Client: The target is the ferrous iron transporter FeoA-like domain-containing protein from Hyphomicrobiaceae, possibly just one domain of it: MSAGGLPLAMAGTDERVKVVAVSGDQNDQRRLFDLGIVVGKELTVTQRQTDGRMVVALGDLRLALGVGVTRKILVVPVSDVETR

The starting binder is a nanobody: QVQLVESGGGLVQAGGSLRLACIASGRTSSIKAMAWFRQAPGKEREFVAAIKWSDGSTYYGESVKGRFTISRDNAKNTVYLQMNRLKPEDTAVYFCAALVRLRYTGDYSNSRLFWGQGTQVTVSS

Where does it sit?

Consultant: With each chain numbered sequentially, the binder's framework residues Phe37, Phe47 and Trp115 cover the target's Gly4–Pro7 loop. In and around CDR2, Ala50, Lys52 and Tyr59 meet target Met10. CDR3 reaches target Pro77, Ser79 and Asp80, while Lys32 in CDR1 forms a salt bridge with target Glu15. Every structure and binding verdict here is computed rather than measured.

Client: Could the binder mutation Y59R give a tighter hold on the target?

Consultant: No, the predicted hold is far looser. Tyr59 lies against target Ala9, Met10 and Arg71, whereas the arginine variant has no reliable placement. Trading a ring for a positive charge probably suits neither the nonpolar patch nor Arg71.

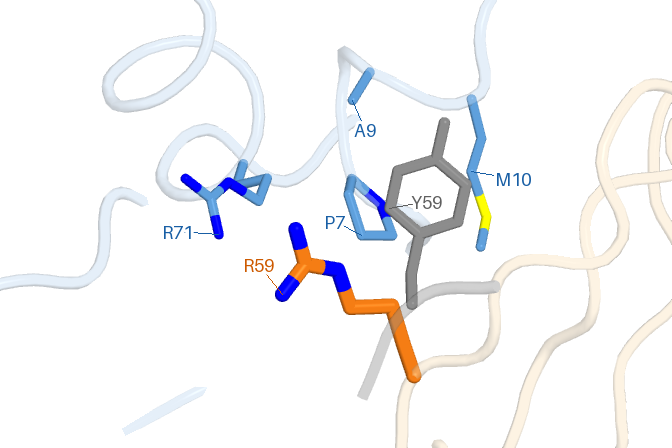
Y59R near target Ala9, Met10 and Arg71, with the old side chain gray, the new one orange and target residues blue. Only one of the repeated predictions is pictured each time, with dashes for its possible hydrogen bonds; the text follows the consensus of the predictions, so the two can differ.

Client: Up, down or flat: how does N110R affect binding?

Consultant: Flat, as predicted. Asn110 in CDR3 only grazes target Ser79. Arginine rests against that residue and hydrogen-bonds to its backbone, but with no evident benefit, so asparagine stays.

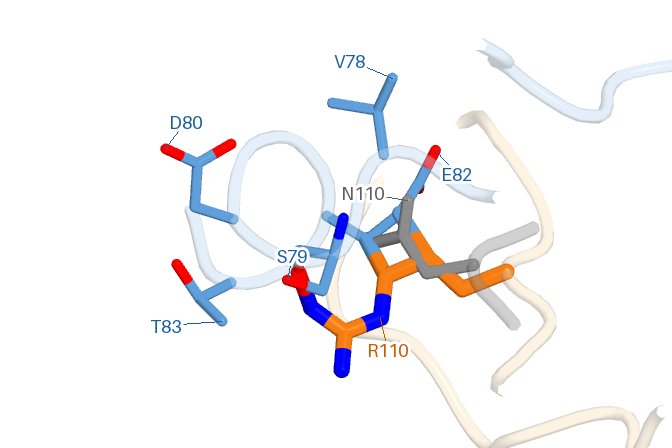
N110R beside target Ser79 and Asp80.

Client: What does Y59P do to affinity?

Consultant: Predicted affinity falls sharply, and no dependable binding position emerges. Proline probably cannot cover target Ala9, Met10 and Arg71 as tyrosine does, and it may distort the binder's backbone.

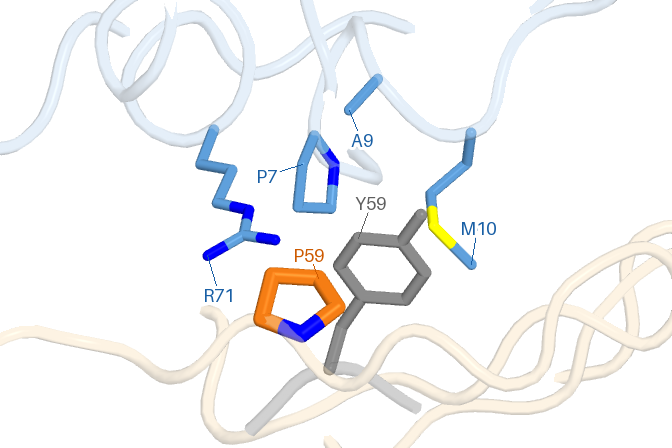
Y59P near target Pro7, Ala9, Met10 and Arg71.

Client: Is L99R/S111K likely to be harmful?

Consultant: No, it is predicted to be neutral. The binder shifts: Arg99 keeps leucine's contact with target Leu6 but exchanges Pro77 for a salt bridge to Glu15. Lys111 loses serine's hydrogen bond to target Ser79 and only brushes Pro77, while binder Leu113 picks up target Gly4. Gains and losses may cancel, and neither mutation is kept.

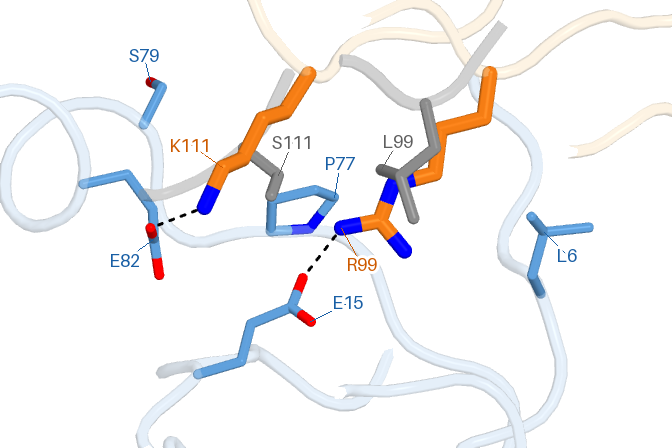
L99R/S111K among target Leu6, Glu15, Pro77 and Ser79.

Client: Would Y59H be preferred over the running best?

Consultant: No, the running best, still the starting design, is predicted to bind better. Histidine holds on to target Met10 but gives up Ala9 and Arg71, and binder Ser111 loses its backbone hydrogen bond to target Ser79. The smaller ring seems to fill the spot only partly.

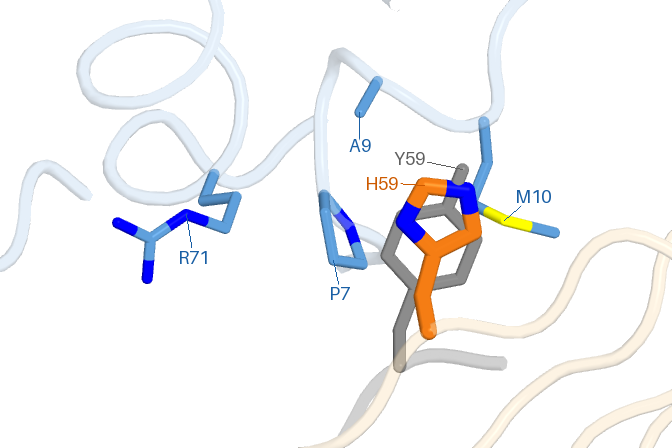
Y59H facing target Ala9, Met10 and Arg71.

Client: Could D107S/S109R tighten the hold?

Consultant: Yes, the modelled hold is tighter, making this the running best. In CDR3, Asp107 has no lasting contact, and its replacement just skims target Asp14. Where Ser109 grazes target Asp14 and Glu15, Arg109 forms a backbone-to-backbone hydrogen bond with the first and leans on the second. Binder Tyr104 also gains packing and a hydrogen bond with target Asp14, and Tyr59 reaches target Pro7. A more positive loop plausibly suits this acidic stretch, though neither mutation can claim the credit alone.

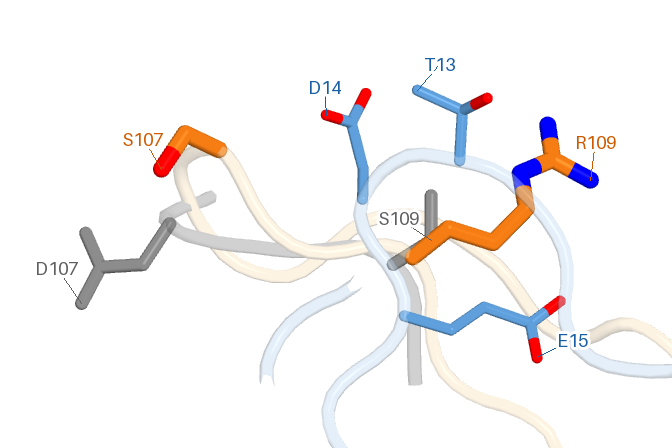
D107S/S109R beside target Thr13, Asp14 and Glu15.

Client: Does Y108G send binding up, down or leave it flat?

Consultant: Down, in the prediction. Tyr108 in CDR3 rests on target Arg16 and Thr44, and glycine keeps neither contact. Binder Tyr104 also lets go of target Asp14, suggesting that the ring at 108 helps steady the loop.

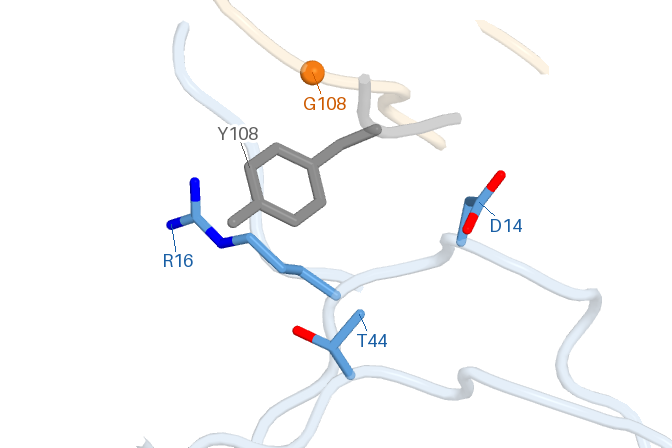
Y108G near target Asp14, Arg16 and Thr44.

Client: How does Y59W/S107D affect affinity?

Consultant: Computed affinity drops steeply. Tyr59 spans target Pro7, Ala9, Met10 and Arg71, and Ser107 lightly touches Asp14, but the variant cannot be placed with confidence. Tryptophan may be too bulky, or the restored aspartate may repel target Asp14. The pair does not separate these possibilities.

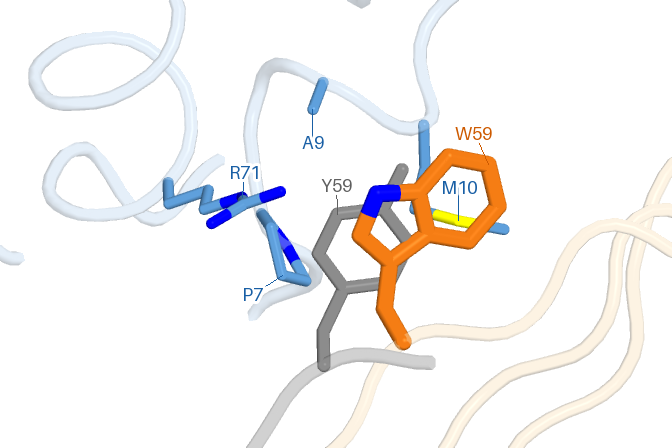
Y59W near target Pro7, Ala9, Met10 and Arg71.

Client: Is S111T likely to harm binding?

Consultant: No, it is predicted to help, and it joins D107S/S109R in the running best. Ser111 by now hydrogen-bonds to target Glu15 and touches Pro77. Threonine instead packs against Glu15, and binder Arg109 settles onto target Asp14. The added methyl may make a snugger fit, although the contacts don't fully explain the gain.

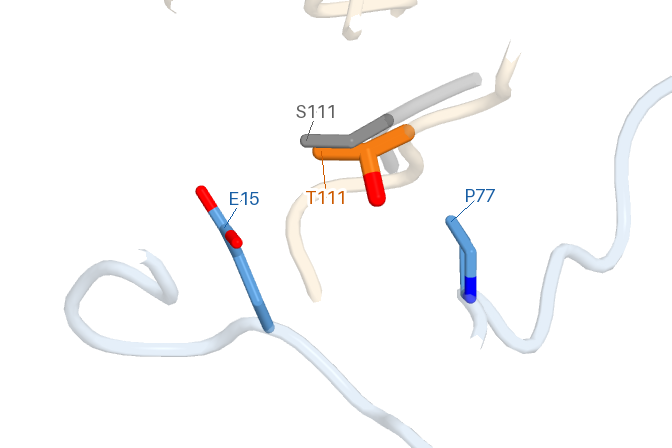
S111T by target Glu15 and Pro77.

Client: Would Y108E/R112W engage the target better than the running best?

Consultant: No, the running best is expected to bind far better. No trustworthy arrangement replaces the contacts of Tyr108 with target Arg16 and Thr44, or of Arg112 with target Thr83. Losing the ring at 108 may contribute, as with glycine, but tryptophan's share is unknown.

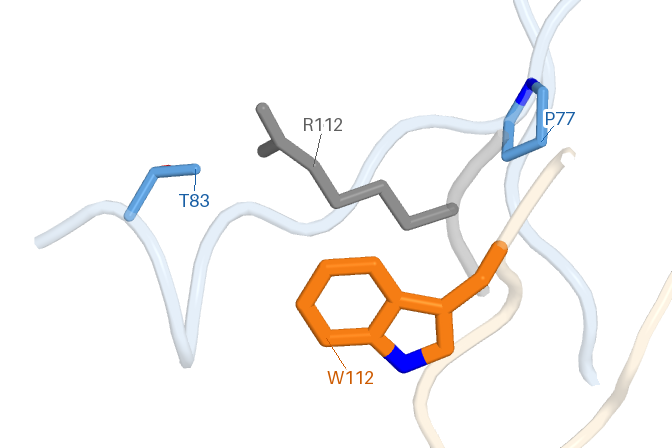
R112W near target Pro77 and Thr83.

Client: Could R109Y give a firmer grip?

Consultant: No, the predicted grip is looser. Tyrosine keeps the backbone hydrogen bond to target Asp14 and adds one to Arg16, but leaves Glu15. Binder Tyr104 stops packing on target Asp14, and Tyr108 on target Thr44. New contacts elsewhere, including a hydrogen bond from Tyr108 to target Arg16, do not compensate. Arginine's charge may matter beside the two acids.

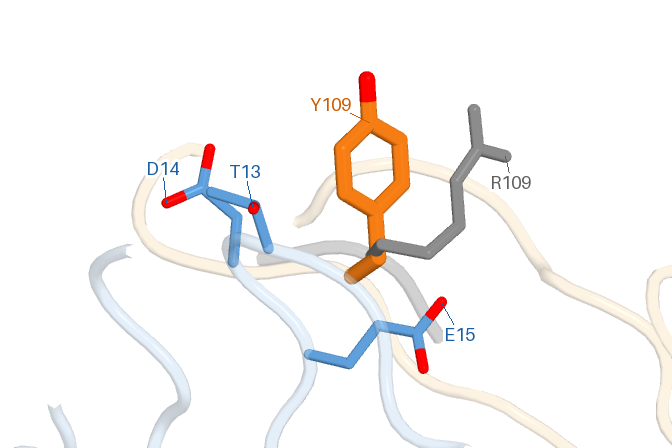
R109Y alongside target Thr13, Asp14 and Glu15.

Client: Up, down or flat for K52W?

Consultant: Far down, by the prediction. Lys52 in CDR2 lies on target Met10, close to the like charge of Arg48. Tryptophan removes that possible repulsion, yet leaves no convincing docked position. A slender, flexible chain may fit where a large ring cannot.

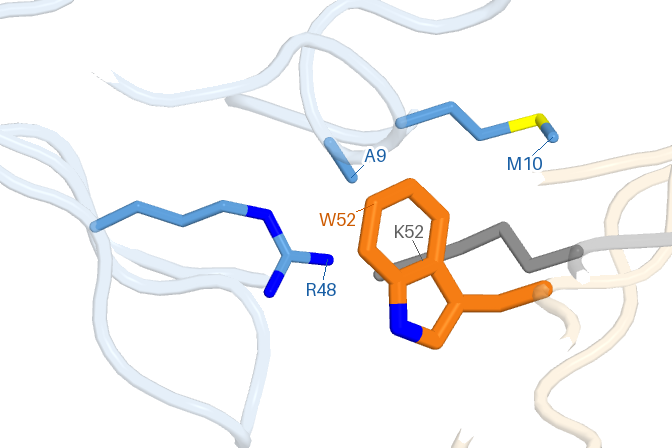
K52W near target Ala9, Met10 and Arg48.

Client: What is the effect of T58S on affinity?

Consultant: None is discernible in the prediction. The backbone hydrogen bond between Thr58 in CDR2 and target Arg71 disappears, as does binder Tyr59's contact with target Pro7. Both seem dispensable here, but with no gain, threonine stays.

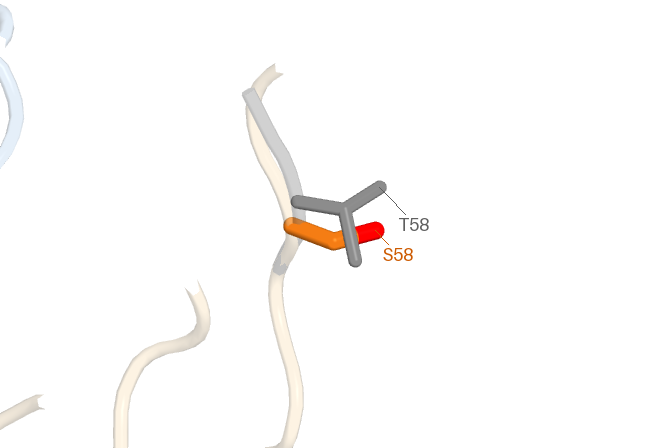
T58S, with no target residue close enough to be drawn.

Client: Is K52F/R112W likely to be harmful?

Consultant: Yes, very harmful by the prediction. Lys52 against target Met10 and Arg112 against target Thr83 both become aromatic, and the binder's placement turns uncertain. This fits a dislike of rings at 52, but R112W appears only in pairs, so the blame cannot be divided.

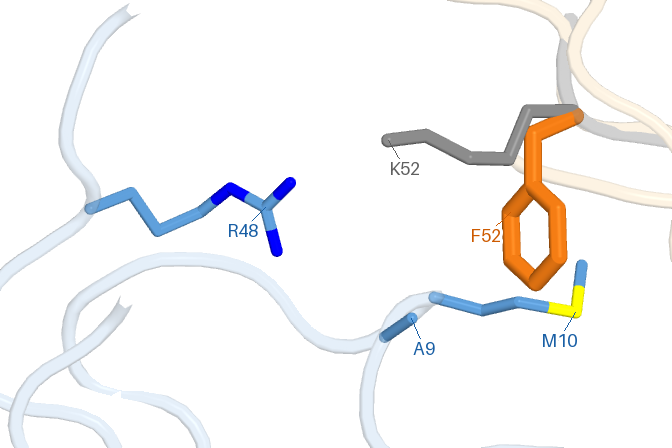
K52F, laid onto the earlier design's pose, near target Ala9, Met10 and Arg48.

Client: Would Y59I/L113F be preferred over the running best?

Consultant: No, its modelled binding is far weaker. Ile59 retains target Pro7, Met10 and Arg71 but misses Ala9, and binder Thr58 loses its hydrogen bond to Arg71. Phe113 touches target Leu6 and Pro77 just as leucine does, and binder Thr111 gains Pro77. These modest changes hardly explain so large a drop, though other variants make losing Tyr59 a suspect.

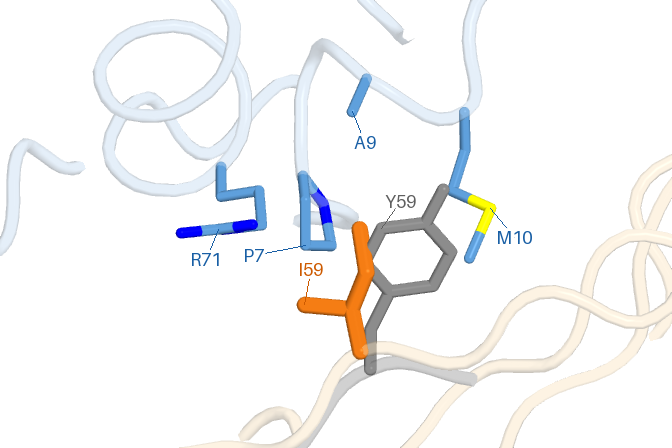
Y59I against target Pro7, Ala9, Met10 and Arg71.

Client: Could A50M give a tighter hold?

Consultant: No, the computed hold is much looser, with no credible arrangement of the complex. Ala50 sits directly against target Met10, so a longer side chain probably crowds it.

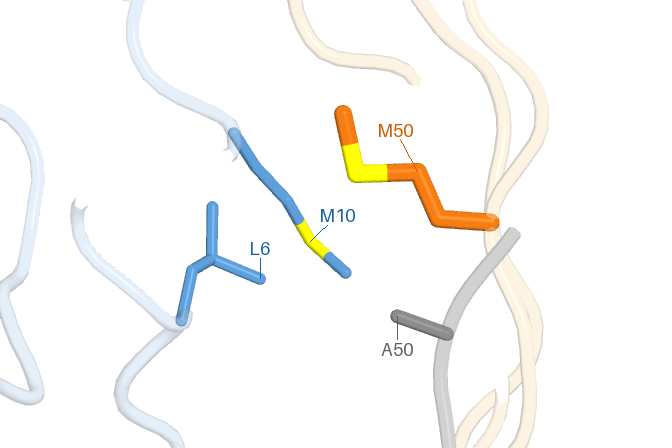
A50M near target Leu6 and Met10.

Client: Which design comes out best overall?

Consultant: The one carrying D107S/S109R/S111T, which has a confidently modelled interface and is predicted to bind far better than the start: QVQLVESGGGLVQAGGSLRLACIASGRTSSIKAMAWFRQAPGKEREFVAAIKWSDGSTYYGESVKGRFTISRDNAKNTVYLQMNRLKPEDTAVYFCAALVRLRYTGSYRNTRLFWGQGTQVTVSS

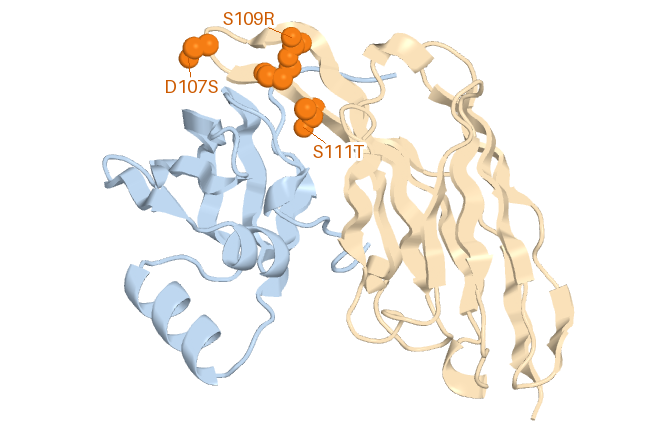
The whole final complex, with the target pale blue, the binder pale orange and the side chains that differ from the start as orange spheres.

Client: So what does this target want from a binder?

Consultant: Around target Met10, the predictions favor a small Ala50, a slender Lys52 despite nearby target Arg48, and Tyr59 spanning target Pro7, Ala9, Met10 and Arg71. Binder Phe37, Phe47, Leu99 and Leu113 supply nonpolar cover for target Leu6, although their individual importance is not isolated.

Along target Asp14–Arg16, the predictions favor a CDR3 with Arg109 beside the acids, accompanied by Ser107, a compact Thr111 against target Glu15, and the Tyr108 ring on target Arg16 and Thr44. Binder Tyr104 and Lys32 add a hydrogen bond and a salt bridge there. Positions 58 and 110 tolerate the mutations tried. The predictions argue against bulk at 50 or 52, replacing Tyr59 or Tyr108, and assuming that an extra hydrogen bond or salt bridge alone improves binding.